A protein surface that mixes leucines, valines and aromatic rings with charged and amide side chains poses a double problem. A binder has to cover the nonpolar groups closely enough to displace water, yet leave no polar group buried without a partner. The surface here belongs to a 3-hydroxyacyl-CoA dehydrogenase C-terminal domain-containing protein from Pseudomonadota, and the binder is a nanobody, numbered sequentially along its chain. Every structure and outcome below is computed, with no laboratory measurement behind it.

The target sequence, possibly one domain of the protein: MVVDSSAEALEIATKACKDAGKVPIQVKDVVGFAVNRMLFALWNEALRLVEEGACTPEDIDVGCKLGLGHPVGPFELMDLTSNTLNLQVGKILEDAYGDRFHPRPILKQVVAAGRAGRKVGRGWYKYDK

The starting nanobody: QVQLQESGGGLVQAGGSLRLSCTYSGQTDDIFLMGWFRQAPGKERETVATISFIFRGTQYADAVKGRFTISRDNAKDTVYLEMNSLKPEDTAVYYCASQPPEEIFFDRYNWGQGTQVTVSS

Folding the sequences together gives this model.
Amino acid sequence: MVVDSSAEALEIATKACKDAGKVPIQVKDVVGFAVNRMLFALWNEALRLVEEGACTPEDIDVGCKLGLGHPVGPFELMDLTSNTLNLQVGKILEDAYGDRFHPRPILKQVVAAGRAGRKVGRGWYKYDK
Amino acid sequence: QVQLQESGGGLVQAGGSLRLSCTYSGQTDDIFLMGWFRQAPGKERETVATISFIFRGTQYADAVKGRFTISRDNAKDTVYLEMNSLKPEDTAVYYCASQPPEEIFFDRYNWGQGTQVTVSS
Repeated sequence: MVVDSSAEALEIATKACKDAGKVPIQVKDVVGFAVNRMLFALWNEALRLVEEGACTPEDIDVGCKLGLGHPVGPFELMDLTSNTLNLQVGKILEDAYGDRFHPRPILKQVVAAGRAGRKVGRGWYKYDK
Repeated sequence: QVQLQESGGGLVQAGGSLRLSCTYSGQTDDIFLMGWFRQAPGKERETVATISFIFRGTQYADAVKGRFTISRDNAKDTVYLEMNSLKPEDTAVYYCASQPPEEIFFDRYNWGQGTQVTVSS
């Protein structure tokens, strides 16, 4: 069963991301959180490249797969995890670690446009049913 | 939702081997990671081994390194835990679990029903 309501999805993401003392969700150990933090550093640089007009999302994903050996590129992965959630986690990282994690305007624009990712049919890419 | 079915548990003598299987079905393109976890009576559930579907890496608990191997067979939609050199301390219920991509920032899983492994001395 899929979480269908935007309020329900937001509630789940908010509880998980804010780490409120009452939330039963466990944050991964330090090693797992460190990997997620490094992932967002990579994503923010990928987003900056798109904002500057240097690369398209497709170019960057192909480059990461062919040049770095990643099985999935950063924009493909952002669409899998949901851009709405990616923005929320990015804000949490900014609050914790400062301006280098400030969510990029292009990510905010994608979220504002309802391009949340694969599960809604569009994100950085378009997905058919 | 991904559906998980474990098999392969049982009774084995210390020093023996078992292979656990976890067949996954349903929304199988919604898997970031799968893993095996175990829980002995009165103890917390603990990670045994994980395999990332996206990054293709494996991780093992220190207690099982060199003895256990996690692997994936894409043709059969199955993840295996090969357990060798079993010890009485490995006695537990073993659970298969999956983690969808949107949960990579959280420690939340879809759980199987579990399979008992008993290692006699």

At the outset, the nanobody's CDR3 loop sets Phe105 among the target's Asn36, Phe40, Trp43, Thr81, Leu85 and Val89. In CDR2, Ile54, Phe55 and Arg56 lie against target Val72, Leu77 and Pro71 respectively, while the binder's Asp30 and Glu102 form salt bridges with target Lys119. Each round mutates the parent sequence, the best design so far, and is judged against it.

The first round puts tyrosine in place of Phe55, methionine in place of Pro101 and glutamine in place of Phe105, and this seems to hurt predicted binding badly. No reliable pose emerges. In the parent, Phe55 covers target Leu77 and Pro101 covers target Leu80. Bringing a polar amide into the largely nonpolar surroundings of Phe105 is a plausible cause, though the three mutations cannot be separated.

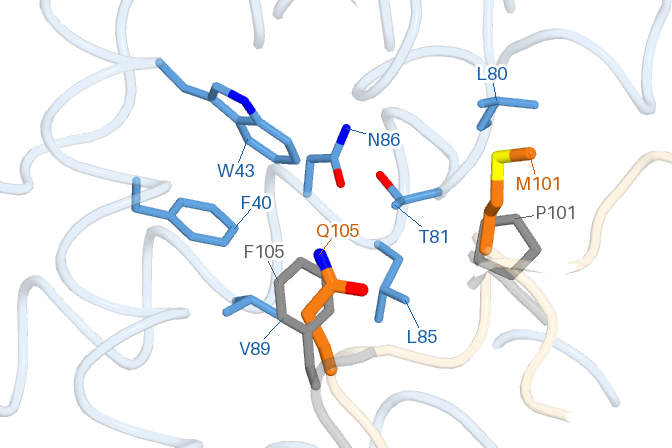
Glutamine in place of Phe105 and methionine in place of Pro101, laid onto the parent's pose near target Phe40, Trp43 and Leu80, with old side chains gray, new ones orange and target residues blue. Throughout, dashed lines are the polar contacts of just the one model drawn; only those that persist from model to model count as bonds in the text.

According to the prediction, serine in place of Asp29 with proline in place of Arg108 makes the binder far worse at holding the target. The original residues only graze target Arg118 and Ile25 respectively, so lost contacts hardly explain why the variant has no dependable pose. Proline restricts the backbone and may distort CDR3.

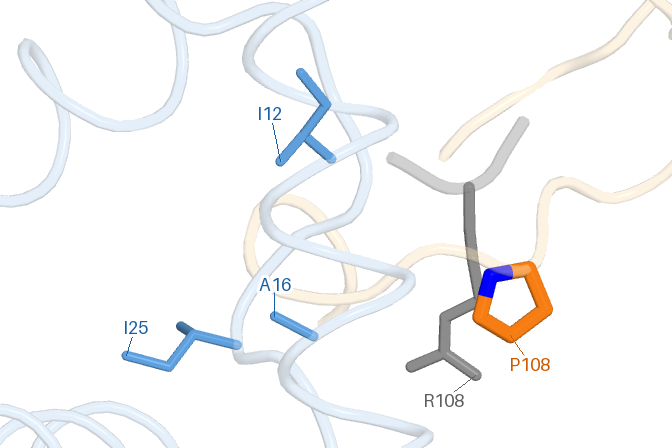
Proline in place of Arg108, with target Ile12, Ala16 and Ile25.

With serine in place of Phe55, tyrosine in place of Glu103 and asparagine in place of Asp107, modelled affinity is higher than the parent's. The nanobody shifts, and Ser55 lies on target Pro71, whereas Phe55 lay on Leu77. Position 103 has no lasting contact before or after, and position 107 gives up a backbone hydrogen bond to target Gln26 along with packing against Gln26 and Lys28. These contacts do not explain the gain, although shedding two negative charges could contribute. This variant becomes the parent sequence.

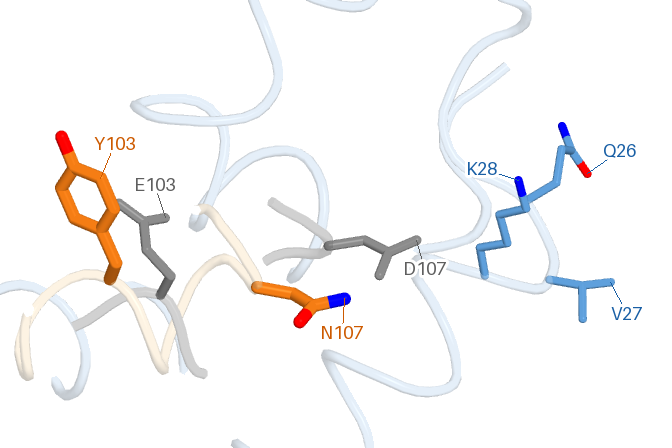
Asparagine in place of Asp107 and tyrosine in place of Glu103, with target Gln26, Val27 and Lys28.

Engineered into the new parent, isoleucine in place of Thr28, threonine in place of Ser55 and methionine in place of Ile104 loosen predicted binding. Position 28 stays clear of the target, and Thr55 keeps the contact with target Pro71. Met104 brushes target Asn36, Leu39 and Leu77, where isoleucine brushed Asn36, Leu77 and Thr81. The longer chain thus gains no firm packing, the pose moves, and the parent is kept.

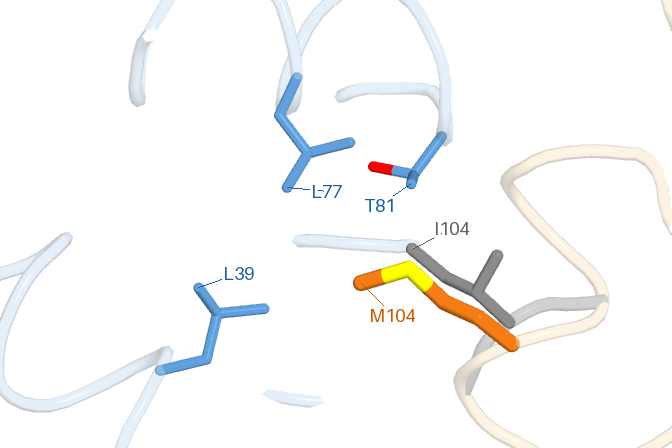
Methionine in place of Ile104, with target Leu39, Leu77 and Thr81.

As for isoleucine in place of Phe32 and tyrosine in place of Glu102, computed binding suffers greatly. No trustworthy pose remains. Phe32 had rested on target Leu77, and Glu102 had paired with target Lys119. Tyrosine cannot form that salt bridge, which may account for part of the loss.

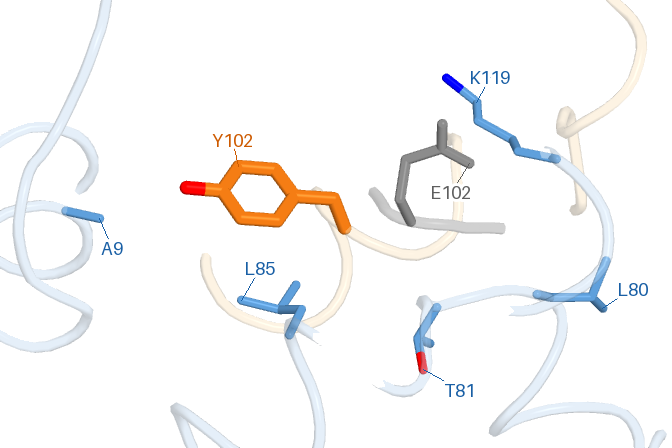
Tyrosine in place of Glu102, with target Leu80, Thr81, Leu85 and Lys119.

Leucine in place of both Phe32 and Ser55, with valine in place of Ile104, seems very harmful to predicted binding. The model cannot place this variant with confidence. The parent residues meet target Leu77, Pro71 and, lightly, the patch around Thr81. All three replacements are nonpolar, which suggests that hydrophobicity alone is not enough here.

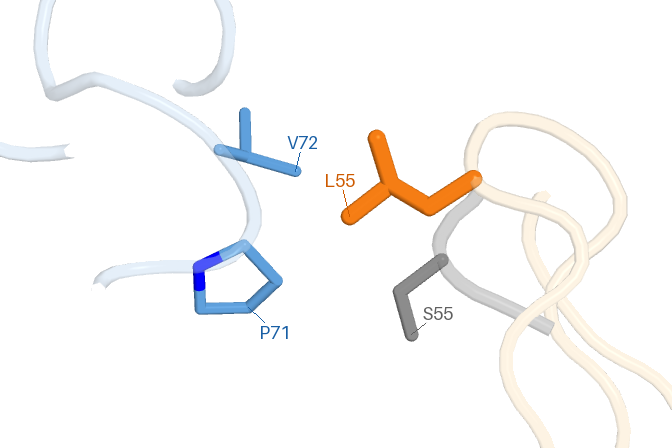
Leucine in place of Ser55, with target Pro71 and Val72.

The next round puts isoleucine in place of Thr28, proline in place of Asp29 and leucine in place of Ser52, and the prediction has the binder holding the target better. Leu52 reaches target Pro71, which Ser52 did not steadily touch, giving the proline ring an aliphatic partner. As the pose adjusts, the binder's Asn107 settles against target Phe33. Ile28 and Pro29 make no stable contact, and two salt bridges disappear, from Asp29 to target Lys129 and from Asp30 to target Lys119. The new packing may outweigh them. All three mutations are carried forward.

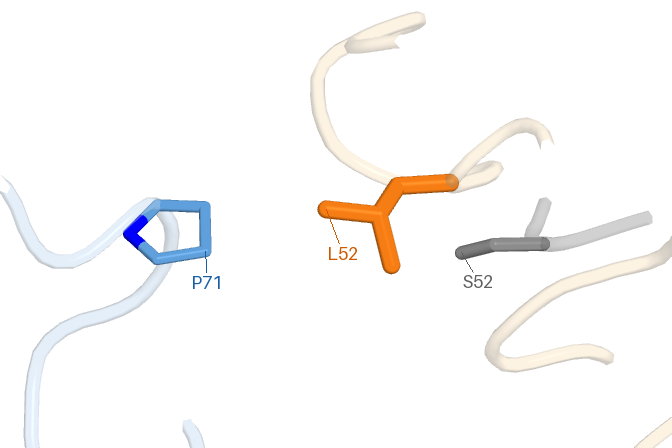
Leucine in place of Ser52, with target Pro71.

With tryptophan in place of Tyr103 and tyrosine in place of Phe105, expected affinity is much lower than the parent's. Trp103 loses a faint contact with target Val23. Tyr105 keeps the neighbors of the phenylalanine and adds a hydrogen bond to target Asn86. The pose shifts, however: Asp30 regains its salt bridge and Ser55 packs more closely on target Pro71, but Phe106 leaves target Val30 and Asn107 leaves target Phe33. An extra hydrogen bond may not repay the cost of accommodating and desolvating a hydroxyl.

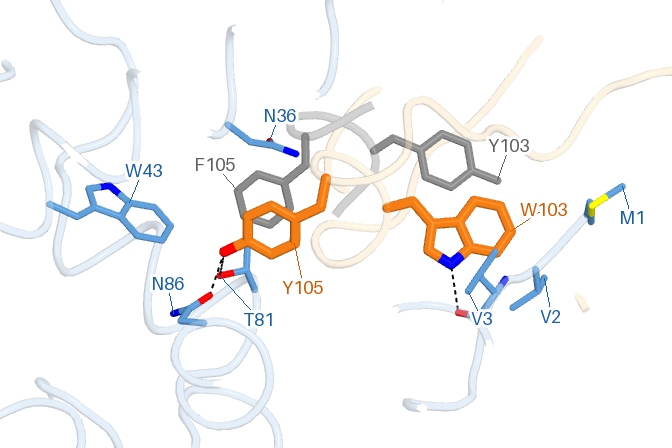
Tyrosine in place of Phe105 and tryptophan in place of Tyr103, with target Val3, Asn36, Trp43 and Asn86.

Introduced together, aspartate in place of Ser55, phenylalanine in place of Tyr103 and valine in place of Phe105 greatly loosen modelled binding. No convincing pose is found. Ser55 and Tyr103 only skimmed target Pro71 and Val23, whereas Phe105 lay against six target residues. Valine is probably too small to span that pocket.

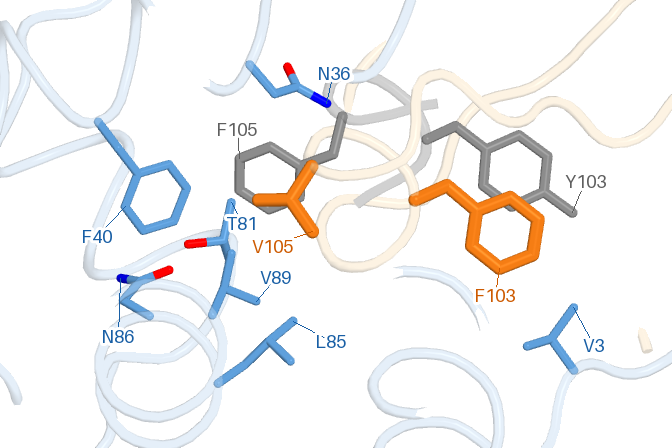
Valine in place of Phe105 and phenylalanine in place of Tyr103, with target Val3, Phe40, Leu85 and Val89.

When aspartate in place of Ser55 is combined with tyrosine in place of Phe105 and tryptophan in place of Phe106, predicted binding suffers severely. Again the pose is unresolved. Phe106 had packed against target Ile25 and Val30, so two adjacent, well-engaged rings are enlarged at once, while a charge arrives near target Pro71. Any of these could be responsible.

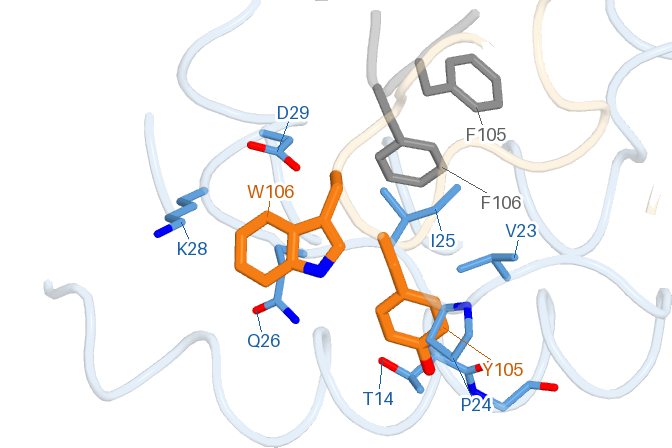
Tyrosine in place of Phe105 and tryptophan in place of Phe106, laid onto the parent's pose, with target Val23, Ile25 and Gln26.

Asparagine in place of Ile104 and isoleucine in place of Asn107 seem to cost a great deal of predicted binding, and leave no credible pose. Ile104 had lightly touched target Phe33, Asn36, Leu77 and Thr81, and Asn107 had rested on Phe33. The swap preserves composition, so the placement of polar and nonpolar groups apparently matters, whether to the interface or to the loop's shape.

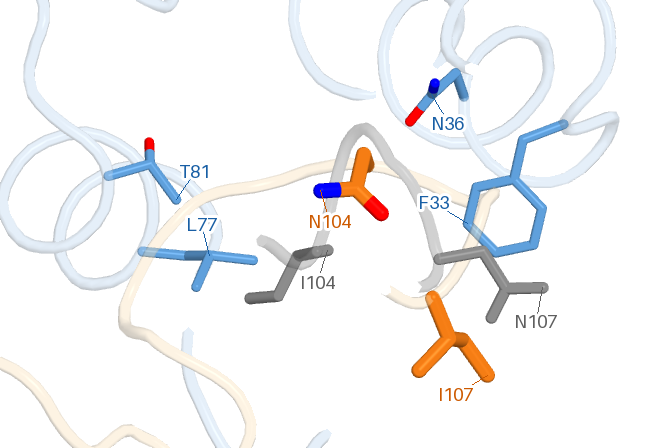
Asparagine in place of Ile104 and isoleucine in place of Asn107, laid onto the parent's pose, with target Phe33, Asn36, Leu77 and Thr81.

According to the model, isoleucine in place of Leu52 and serine in place of Gly57 improve the binder's hold. Ile52 maintains the packing on target Pro71, Ser57 just reaches the same ring, and Asp30 recovers its salt bridge to target Lys119. Both new residues are more conformationally restricted than their predecessors and may steady CDR2. The pair joins the parent sequence.

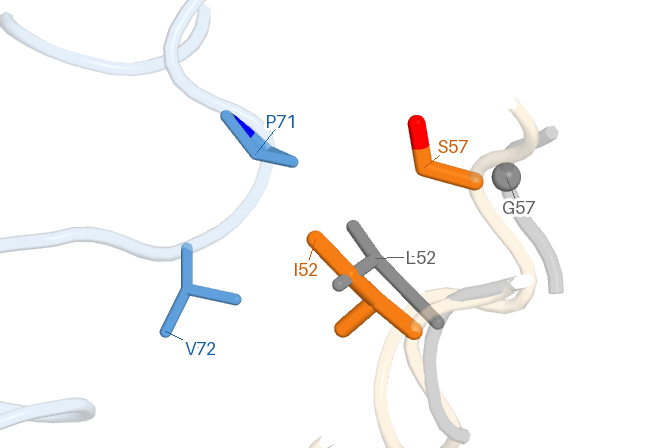
Isoleucine in place of Leu52 and serine in place of Gly57, with target Pro71 and Val72.

With leucine in place of Phe32 and isoleucine in place of Asn110, predicted affinity is about the same as the parent's. Leu32 still packs on target Leu77, so that contact seems not to require an aromatic ring, and position 110 remains off the interface. Pro29 now meets target Lys119, Ile54 meets target Val72, and Ser55 hydrogen-bonds to the backbone of target Pro71. These additions bring no net gain, and the parent stays.

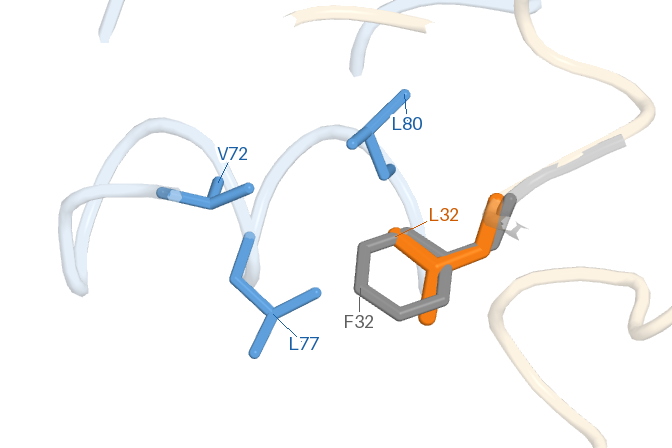
Leucine in place of Phe32, with target Val72, Leu77 and Leu80.

Built into that parent, threonine in place of Ser55, phenylalanine in place of Pro101 and serine in place of Arg108 sharply loosen computed binding. Thr55 packs more closely on target Pro71, Phe101 adds target Leu77 to the proline's Leu80 and Thr81, and position 108 remains peripheral. Yet the nanobody moves, and despite some new packing elsewhere, Phe32, Ile52 and Phe106 lose target Leu77, Pro71 and Ile25 respectively. The bulky ring may take Leu77 at the expense of the wider fit.

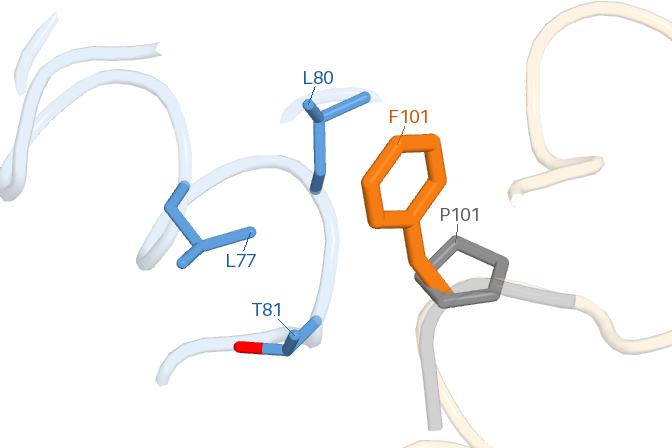
Phenylalanine in place of Pro101, with target Leu77, Leu80 and Thr81.

On glycine in place of Ser55, phenylalanine in place of Ile104 and isoleucine in place of Phe106, predicted binding suffers heavily. Gly55 loses a light touch on target Pro71 and Val72. Phe104 packs on target Leu39, Leu77 and Thr81, but Ile106 abandons target Ile25 and Val30 and only grazes Ala9 and Ala13. In the shifted pose, Glu102 trades its salt bridge with target Lys22 for contact with Ser6, and Asn107 leaves target Phe33. Closer packing at one position seems a poor exchange for these losses.

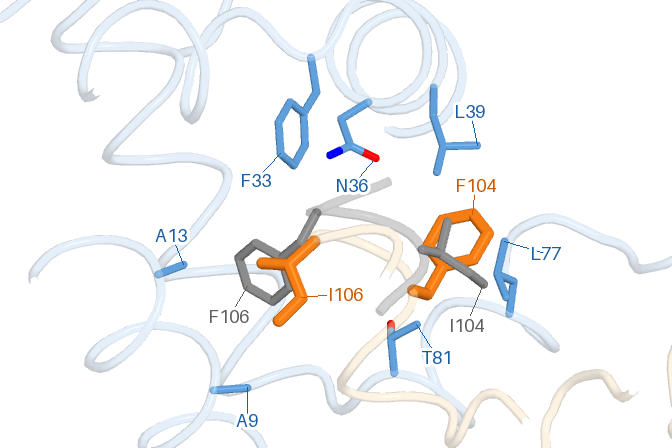
Isoleucine in place of Phe106 and phenylalanine in place of Ile104, with target Ala9, Ala13, Leu39, Leu77 and Thr81.

The best design overall comes from the twelfth round and carries Ile28, Pro29, Ile52, Ser55, Ser57, Tyr103 and Asn107. Its predicted binding is far better than that of the starting nanobody, although the modelled interface is only moderately confident.

The final sequence: QVQLQESGGGLVQAGGSLRLSCTYSGQIPDIFLMGWFRQAPGKERETVATIIFISRSTQYADAVKGRFTISRDNAKDTVYLEMNSLKPEDTAVYYCASQPPEYIFFNRYNWGQGTQVTVSS

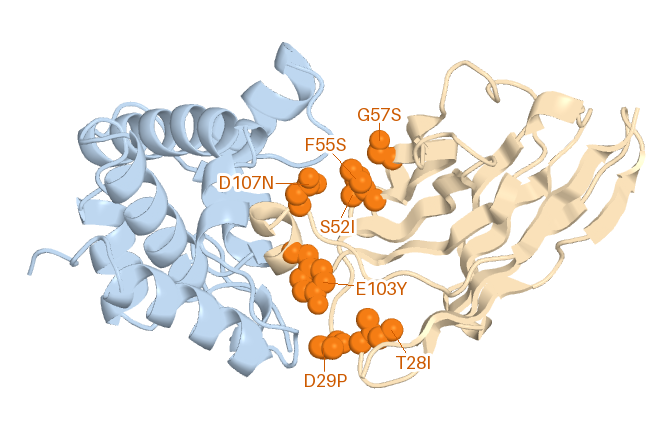
The whole final complex, with the target pale blue, the binder pale orange and the side chains that differ from the start as orange spheres.

The predictions favor an interface centered on the binder's Phe105, its ring among target Phe40, Trp43, Thr81, Leu85 and Val89 and its backbone hydrogen-bonded to Asn36. Around it they favor Phe106 on target Ile25 and Val30, Asn107 on Phe33, compact Pro101 on Leu80 and Thr81, and Ile54 on Leu80. Target Leu77 takes phenylalanine or leucine at binder position 32, and target Pro71 suits a branched aliphatic residue at 52, with serine at 55. Two carboxylates supply the salt bridges: Asp30 pairs with target Lys119, and Glu102 with both Lys22 and Lys119.

The predictions disfavor polar, smaller or hydroxylated replacements for Phe105, extra bulk at 101, loss of the charge at 102, and the replacements tried for Ile104, Phe106, Arg108 and Ser55. Because every round combines mutations, these cautions are inferences from groups. Above all, the models argue against gaining one local contact at the price of displacing the surrounding loops.